# Tuning a nanobody against a YdhG-like protein

The target was a YdhG-like domain-containing protein from Chitinophagaceae: MATVKSDFNQIDEYITAYPPDFQARLQELRKIIRAAAPKAEELISYGMPAYKQQGMLVYFGANKAHIGFYPGGKLSGLDESLQQEISKYKGTPASIHLPYDKAIPKTLVTKIVKYRVSENAANAIIKAEKKAAGKKK

The starting binder was a nanobody (VHH): QVQLVQSGGGLVQAGGSLRLSCAASVRLDYDTPMGWYRQAPGKQRELVADIIFDGYTEYADSGKGRFTISRDNAKNTVYLQMNRLKPEDTAVYYCHAKDMFTGEEIAWGQGTQVTVSS

Modelled complex:
């Protein structure tokens, strides 16, 4: 399933399809994610911007009233003040809803993305160790 | 162990419609998209459509505009509505579930034959 070009242009094309005020907020979120995960590949997956580094990190998608931010993983490793900040946002079991009329919470998003980078790196090590153990059998 | 049980399919004339269903035996995690691949004789298995918990979708070009995927999270079931079917849509359709972050395939359904006659 390699249907998405890993090309900066695809995310710009996605964003430019929305009204200018939505575009500004979408680019703000994109910048924060890229700063937090500078080695991540940008792509379109499930019709929305996504980030990949040793697995998928996060996704975000434009909706009528908000940006849907998909943080993946379990966020229980974040401190309680950040968990309380997340609770201030509406969402689904899969997403945090970021309203267009408010600034992107840079610190929160940065910590989530960095946690996800670390989680993917740790899981990649575990997968490599399991493969090595299976071969020595 | 997750089991995906498919239903629907069969023989239909070109221009007709079919609805495929796929039910998971247990509640899947919200990070677990479900959807369909298909495989025609002599061809590689190819994506048809996927849908995540929140309803975001991905469609292959071959069915775009004719196929609609949806999900009922309370029933752990996804549906593929296939309209304006063509003989080229003839294939075995496989439901699948995967983790949207790791990419690991969690389960495959048993397959459902769809045959579109001219």
């Amino acid at each position: 399933m390699a249907t998405v070009k890993s090309d900066f242009n695809q995310i710009d094309e996605y964003i430019t399809a929305y009204p200018p005020d939505f575009q500004a907020r979408l680019q703000e979120l994109r910048k924060i994610i890229r700063a937090a995960a500078p080695k991540a590949e940008e792509l379109i997956s499930y019709g929305m911007p996504a980030y990949k580094q040793q697995g998928m990190l996060v996704y975000f998608g434009a909706n009528k009233a908000h940006i849907g931010f998909y943080p993946g993983g379990k966020l229980s490793g974040l401190d309680e003040s950040l968990q309380q900040e997340i609770s201030k946002y509406k969402g689904t079991p899969a997403s945090i809803h970021l309203p267009y009329d408010k600034a992107i919470p840079k610190t929160l998003v940065t910590k989530i993305v960095k946690y996800r980078v670390s989680e993917n790196a740790a899981n990649a090590i575990i997968k490599a160790e399991k493969k090595a153990a299976g071969k020595k059998k | 162990q997750v089991q995906l049980v498919q239903s629907g399919g069969g023989l239909v004339q070109a221009g007709g419609s079919l609805r495929l269903s796929c039910a998971a035996s247990v509640r899947l995690d919200y990070d677990t998209p479900m959807g369909w691949y298909r495989q025609a004789p002599g061809k590689q298995r190819e994506l048809v459509a996927d849908i995540i918990f929140d309803g975001y979708t991905e469609y292959a070009d071959s069915g775009k505009g004719r196929f609609t995927i949806s999900r009922d999270n309370a029933k752990n079931t996804v549906y593929l509505q296939m309209n304006r079917l063509k003989p080229e849509d003839t294939a075995v359709y496989y439901c699948h579930a995967k983790d949207m972050f790791t990419g690991e395939e969690i389960a495959w359904g048993q397959g459902t034959q769809v045959t579109v006659s001219s």

Residues are numbered sequentially along each chain, not by an antibody scheme. All structures and effects described here were computed, not measured.

The site combined target strands, carrying M48, Y59 and Y70, with nearby loops. Binder residues P33, D50, I52 and E58 gathered around target Y46. The binder's CDR1 set Y30 against target P93 and A94, its CDR2 brought D54 and Y56 to target Y70, and its CDR3 laid M100 and F101 on target Y59.

Each mutant was made from the best binder so far, called the parent, and compared with it.

## 1. D54→L

Binder D54, in CDR2, hydrogen-bonded to target Y70, T92 and S95. Leucine was predicted to diminish binding sharply, and the starting design remained the parent. The mutant could not be placed reliably on the target. Leucine resembles aspartate in shape but cannot accept hydrogen bonds from those hydroxyls, a likely reason for the loss.

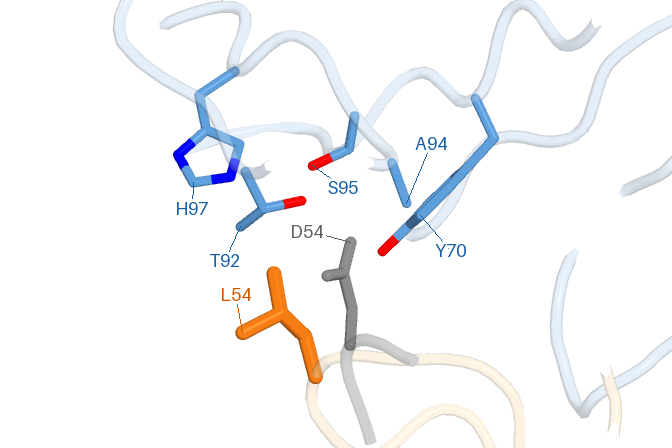
D54→L overlaid on the parent's pose, with the old side chain gray, the new one orange, and target Y70, T92, A94, S95 and H97 blue. Throughout, dashed lines are the polar contacts of just the one model drawn; the description keeps to bonds found in a majority of the models.

## 2. I52→T + K98→R + D99→N

In the binder's CDR2, I52 rested on target Y46 and Y70. In CDR3, K98 grazed target Y46, while D99 had no lasting contact. The combination was predicted to boost binding and became the parent.

T52 kept only the Y46 contact, R98 and N99 stayed peripheral, and binder Y56 lost its hydrogen bond to target N63. These contacts do not explain the gain or single out one change.

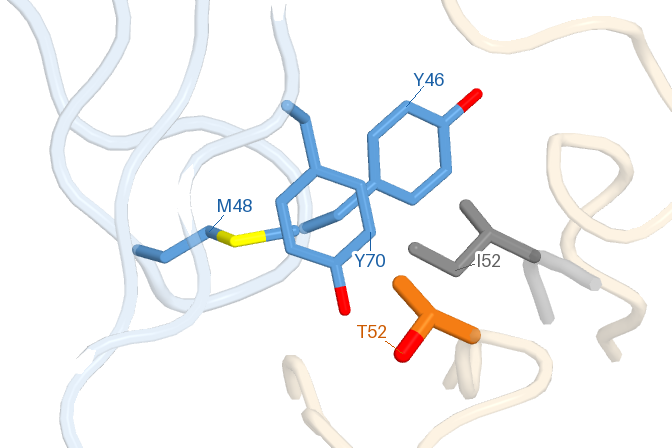
I52→T beside target Y46, M48 and Y70.

## 3. R98→K

This change restored lysine where binder R98 brushed target Y46. It was predicted to be neutral, so arginine stayed. Lysine made the same faint contact, and binder Y56 regained its bond to target N63. The earlier gain therefore probably came from I52→T, D99→N or both.

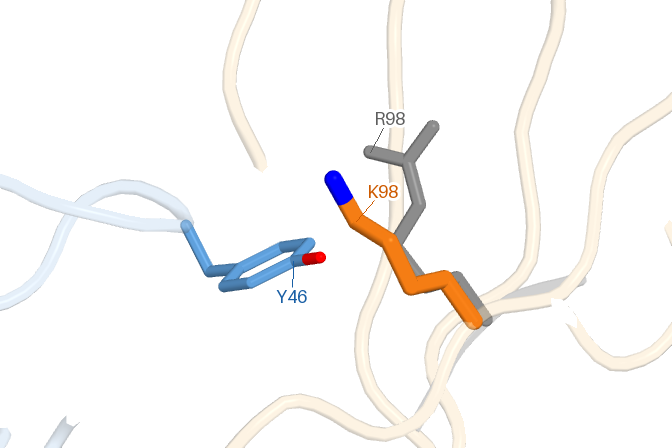
R98→K next to target Y46.

## 4. T52→A

Binder T52 leaned against target Y46. Trimming it to alanine left the mutant far behind in the prediction, with no dependable binding orientation. A lone methyl group may be too small to support the tyrosine ring as threonine and isoleucine did.

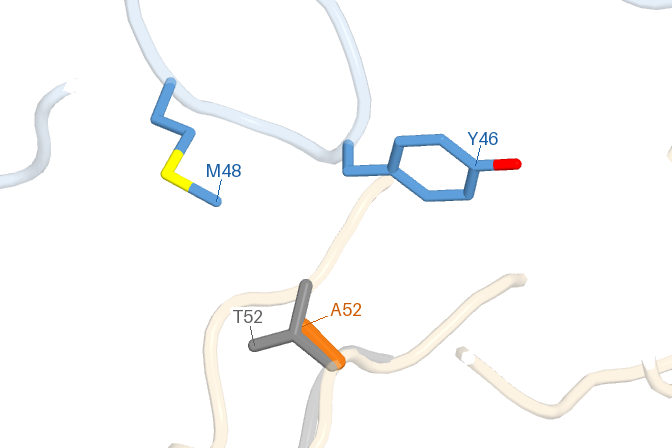
T52→A superimposed on the parent's pose, near target Y46 and M48.

## 5. Y30→F

In CDR1, binder Y30 lay along target T92, P93 and A94. With phenylalanine there, the nanobody was predicted to bind more weakly. The new ring only skimmed A94. Since the two residues differ by just a hydroxyl, that group probably helped seat the ring against the loop.

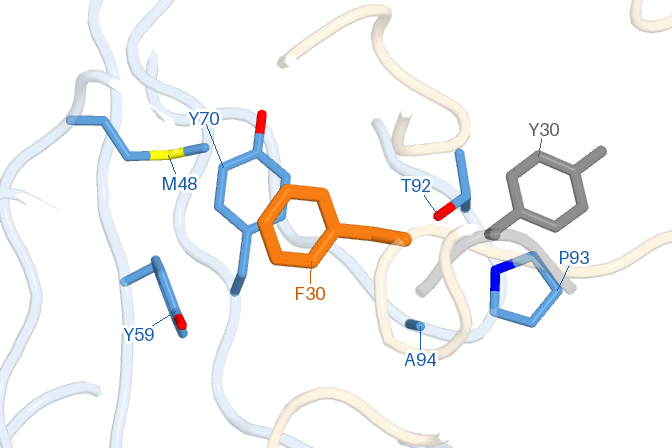
Y30→F with target T92, P93 and A94, alongside M48, Y59 and Y70.

## 6. D54→S

In this parent, binder D54 hydrogen-bonded to target Y70. Serine was predicted to be strongly deleterious. It found no consistent partner, and the nanobody shifted: binder Y30 left target T92 and P93, binder D50 left target Y46, and binder Y56 picked up target Y46 and G47. Serine is polar, but was perhaps too short to anchor CDR2.

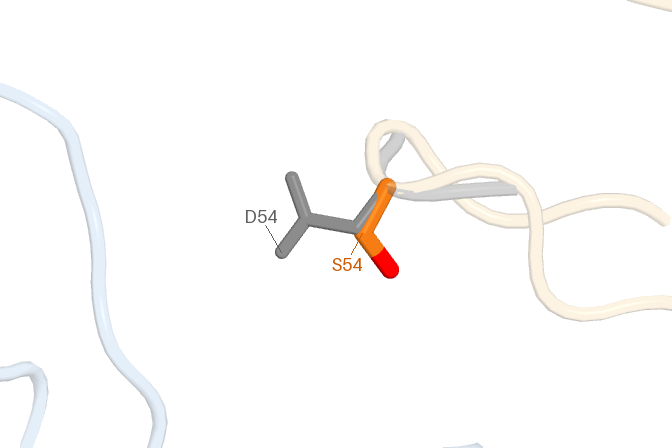
D54→S with the parent overlaid on the mutant's pose and no target residue near enough to draw.

## 7. R98→L

Leucine replaced binder R98, which made only glancing contact with target Y46. The mutant came out level in the prediction and was not kept. L98 hardly reached Y46 either. Binder Y56 gained a hydrogen bond to target N63, while binder E58 lost one to the target Y46 backbone. Positive charge at position 98 seemed dispensable.

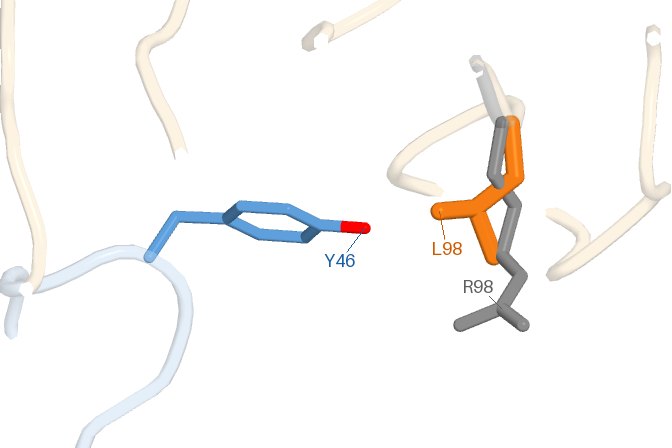
R98→L beside target Y46.

## 8. T52→I + Y56→G + R98→G

Binder Y56, in CDR2, nestled against target M48, G61 and Y70 and hydrogen-bonded to the G61 backbone. Binder T52 pressed on target Y46, which R98 only grazed. Together, the changes were predicted to diminish binding greatly.

I52 still met Y46, but G56 merely brushed it and G98 lost touch with the target. Binder D31 gained a contact with target A94. Removing the large tyrosine was a plausible cause, though this mutant could not separate the changes.

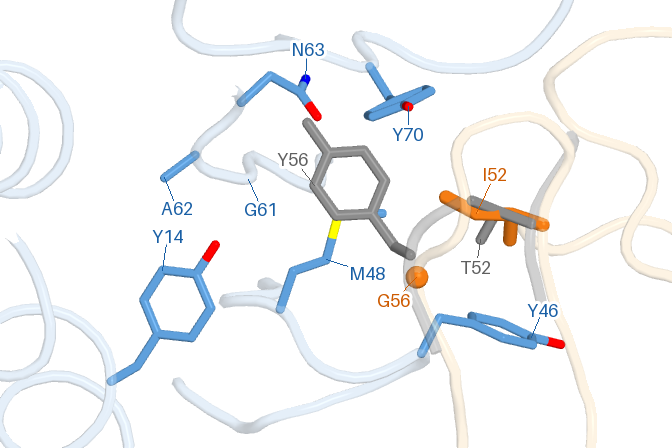
Y56→G and T52→I among target residues including Y46, M48, G61 and Y70.

## 9. D31→E + T52→S + Y56→P

Binder D31, in CDR1, lightly touched target G73 and A94. Binder T52 met target Y46, and binder Y56 covered target M48, G61 and Y70. This mutant was predicted to bind far more weakly, and its placement was too uncertain to read contacts from. Proline removes the aromatic ring and constrains the backbone, while serine lacks threonine's methyl group. Either could have mattered, as could the longer acid.

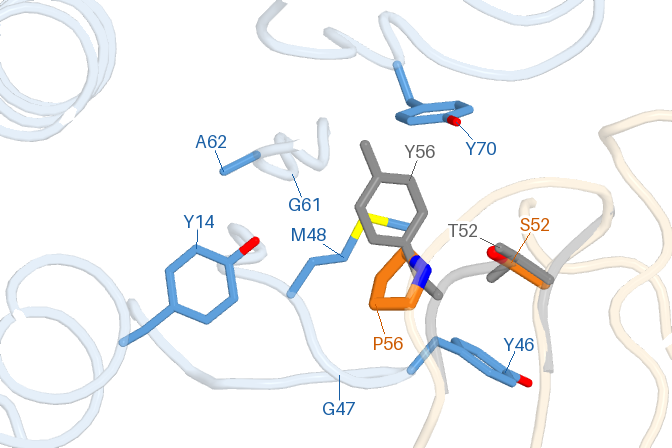
Y56→P and T52→S overlaid on the parent's pose, near target Y46, M48, G61 and Y70.

## 10. Y30→R

Arginine took the place of the binder ring lying on target T92, P93 and A94. The change was predicted to be highly deleterious, and no trustworthy arrangement of the complex emerged. A flexible, charged side chain was probably a poor match for the small nonpolar surface of proline and alanine.

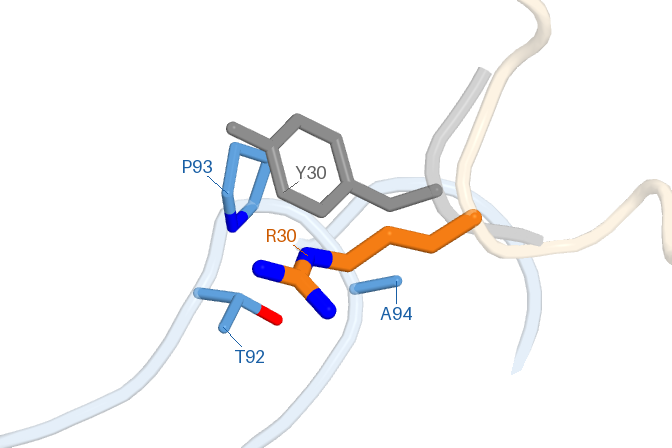
Y30→R superimposed on the parent's pose, beside target T92, P93 and A94.

## 11. F101→L

Binder F101, in CDR3, sat among target L57, Y59, Y70, P71 and G72. The leucine mutant came out far behind in the prediction. L101 touched target M56, Y59, G72 and G73 and formed a backbone hydrogen bond with M56, but lost L57, Y70 and P71. Being hydrophobic was apparently not enough for a patch suited to a broad, flat ring.

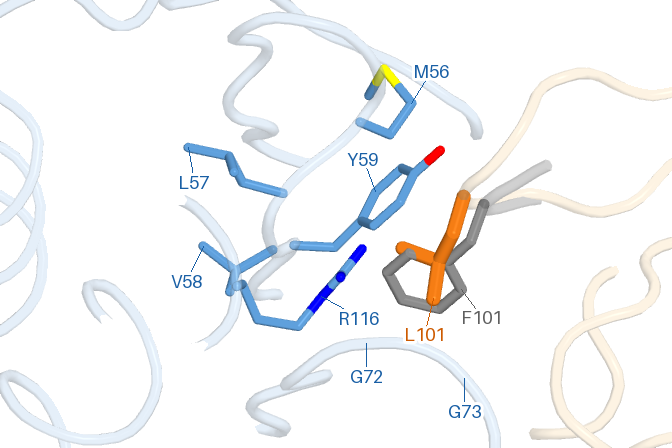
F101→L with target residues including M56, L57, Y59, G72 and G73.

## 12. Y30→M

Here methionine replaced binder Y30 against target T92, P93 and A94. Binding was predicted to be much weaker, and only the A94 contact survived. Aromatic rings often stack well on proline, and a flexible chain likely could not reproduce that fit. The milder loss with phenylalanine also suggested that ring shape mattered.

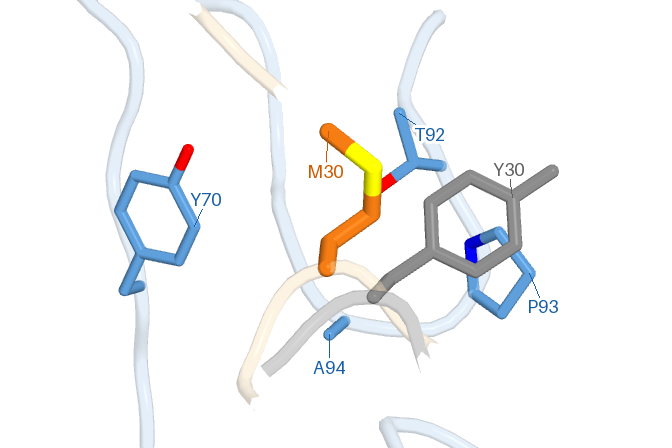
Y30→M near target Y70, T92, P93 and A94.

## 13. P33→A + T52→I + Y56→G

Binder P33, in CDR1, and T52 both contacted target Y46, while binder Y56 engaged target M48, G61 and Y70. The combination was predicted to diminish binding. A33 and I52 maintained their contact with Y46, whereas G56 only skimmed that residue. The missing tyrosine again looked like the main liability.

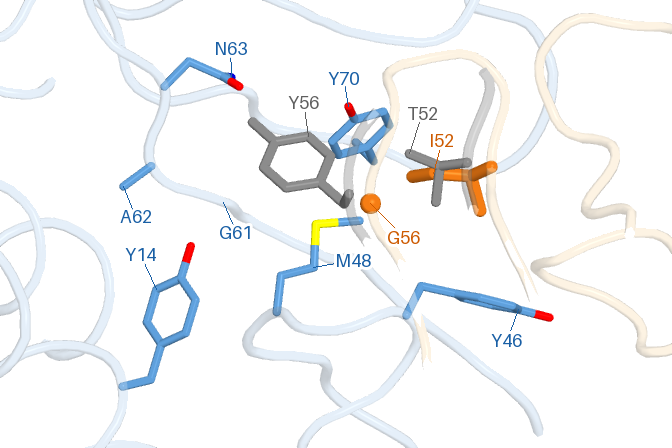
Y56→G and T52→I shown with target Y46, M48, G61, Y70 and their neighbors.

## 14. Y56→G

This mutant changed only binder Y56, which lay against target M48, G61 and Y70 and bonded to the G61 backbone. Glycine was predicted to be severely deleterious, leaving just a faint touch on target Y46. Lost packing and hydrogen bonding, perhaps with a looser CDR2, could account for that. The contacts do not explain why the penalty was smaller alongside P33→A + T52→I.

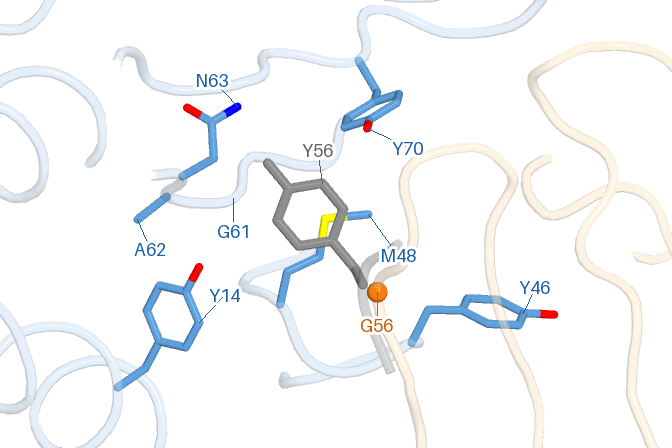
Y56→G facing target residues including M48, G61, N63 and Y70.

## 15. R98→Q

The parent was still mutant 2, whose R98 made marginal contact with target Y46. Glutamine was predicted to be beneficial and was carried forward.

Q98 hydrogen-bonded to Y46, which lysine, arginine and leucine had not done, so its amide probably offered suitable reach and geometry. Binder Y56 also recovered its bond to target N63, but the neutral mutants 3 and 7 shared that feature, making it a less likely explanation.

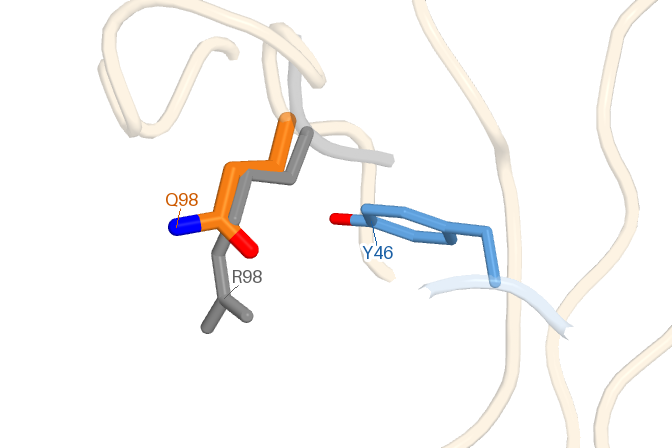
R98→Q alongside target Y46.

## 16. F101→K

In the new parent, binder F101 contacted target M56, L57, Y59, Y70, P71 and G72. With lysine, the nanobody was predicted to bind much more weakly. K101 retained only G72 from that patch. It formed a salt bridge with target E119 but also lay against the positively charged target R116. Lost packing and charge repulsion presumably outweighed the new ion pair.

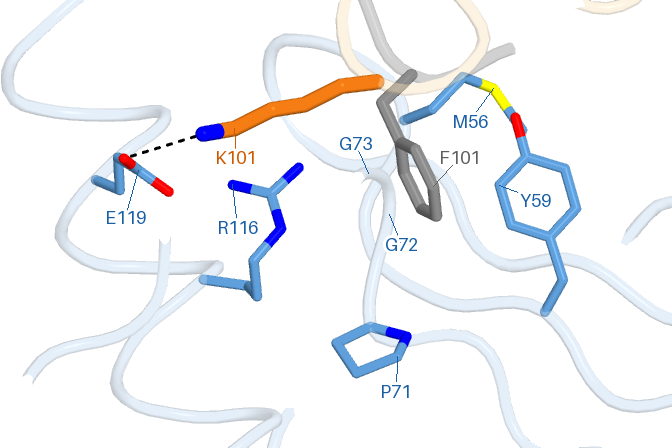
F101→K with target residues including Y59, G72, R116 and E119.

## 17. D54→E

Binder D54 hydrogen-bonded to target Y70, T92 and S95. The glutamate mutant came out ahead in the prediction and became the parent.

E54 bonded to target Y70, S95 and H97 while still resting on T92, and binder Y56 gained a bond to the target G68 backbone. Unlike leucine or serine, glutamate preserved the carboxylate, and its extra methylene probably brought H97 within reach.

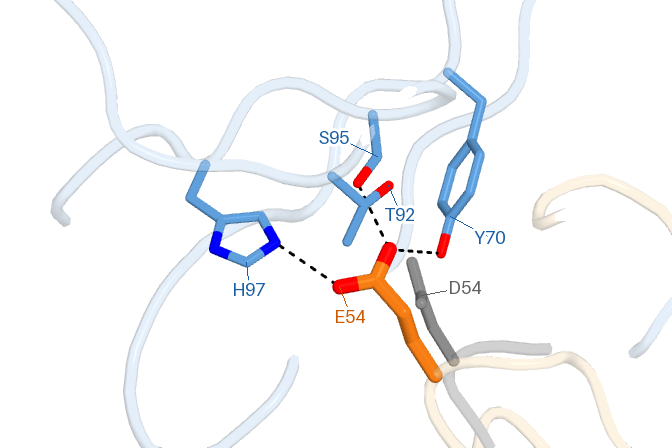
D54→E among target Y70, T92, S95 and H97.

## 18. D50→K + E58→W + F101→Y

Binder D50 and E58, both in CDR2, flanked target Y46, and binder F101 occupied the patch around target L57, Y59 and P71. These changes were predicted to be deleterious and were not kept.

K50 and W58 still met Y46, with W58 also reaching target G47. Y101 touched target Y59, G72 and G73 and hydrogen-bonded to the Y70 and G72 backbones, but lost M56, L57 and P71. Its hydroxyl may have drawn the ring out of place, although the altered CDR2 charge could also have contributed.

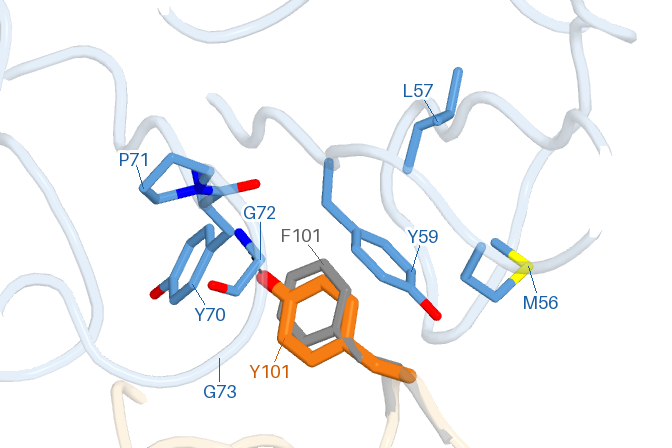
F101→Y beside target residues including L57, Y59, Y70, P71 and G72.

## The resulting design and what the target favors

The best design was mutant 17, carrying I52→T + D54→E + K98→Q + D99→N. It was predicted to bind far more tightly than the starting nanobody, through a confidently modelled interface.

Its sequence was: QVQLVQSGGGLVQAGGSLRLSCAASVRLDYDTPMGWYRQAPGKQRELVADITFEGYTEYADSGKGRFTISRDNAKNTVYLQMNRLKPEDTAVYYCHAQNMFTGEEIAWGQGTQVTVSS

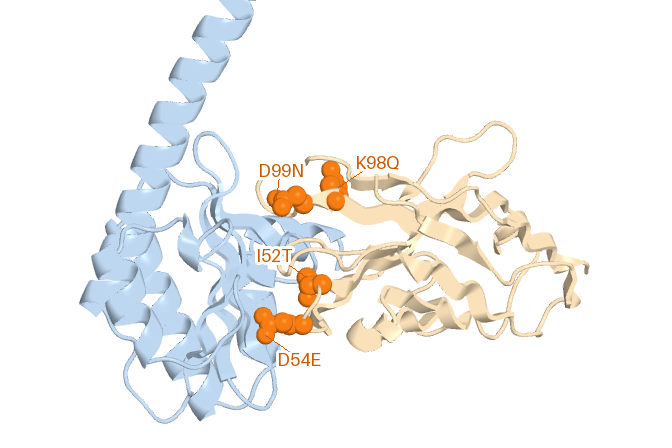
The final complex, with the target pale blue, the binder pale orange and side chains that differ from the start as orange spheres.

The predictions favored a binder built on aromatic side chains: tyrosine at 30 against target T92 and P93, tyrosine at 56 across target M48, G61 and Y70, and phenylalanine at 101 in the patch around target Y59 and P71. Binder M100 added packing and a backbone hydrogen bond to target Y59, but was never varied.

Around those rings, they favored polar groups with suitable reach. Binder position 54 called for a carboxylate, preferably glutamate, to meet target Y70, S95 and H97. Position 98 tolerated several side chains but did best with glutamine bonding to target Y46, which binder P33, D50 and E58 also contacted. Threonine at 52 and asparagine at 99 arrived together, so their separate contributions to the gain remained unresolved.

The predictions argued against shrinking binder position 52 to alanine, removing the acid at 54, or trading the aromatic rings for glycine or for flexible or charged chains. New polar contacts accompanied gains where the surrounding packing was largely preserved, but not where they came at its expense.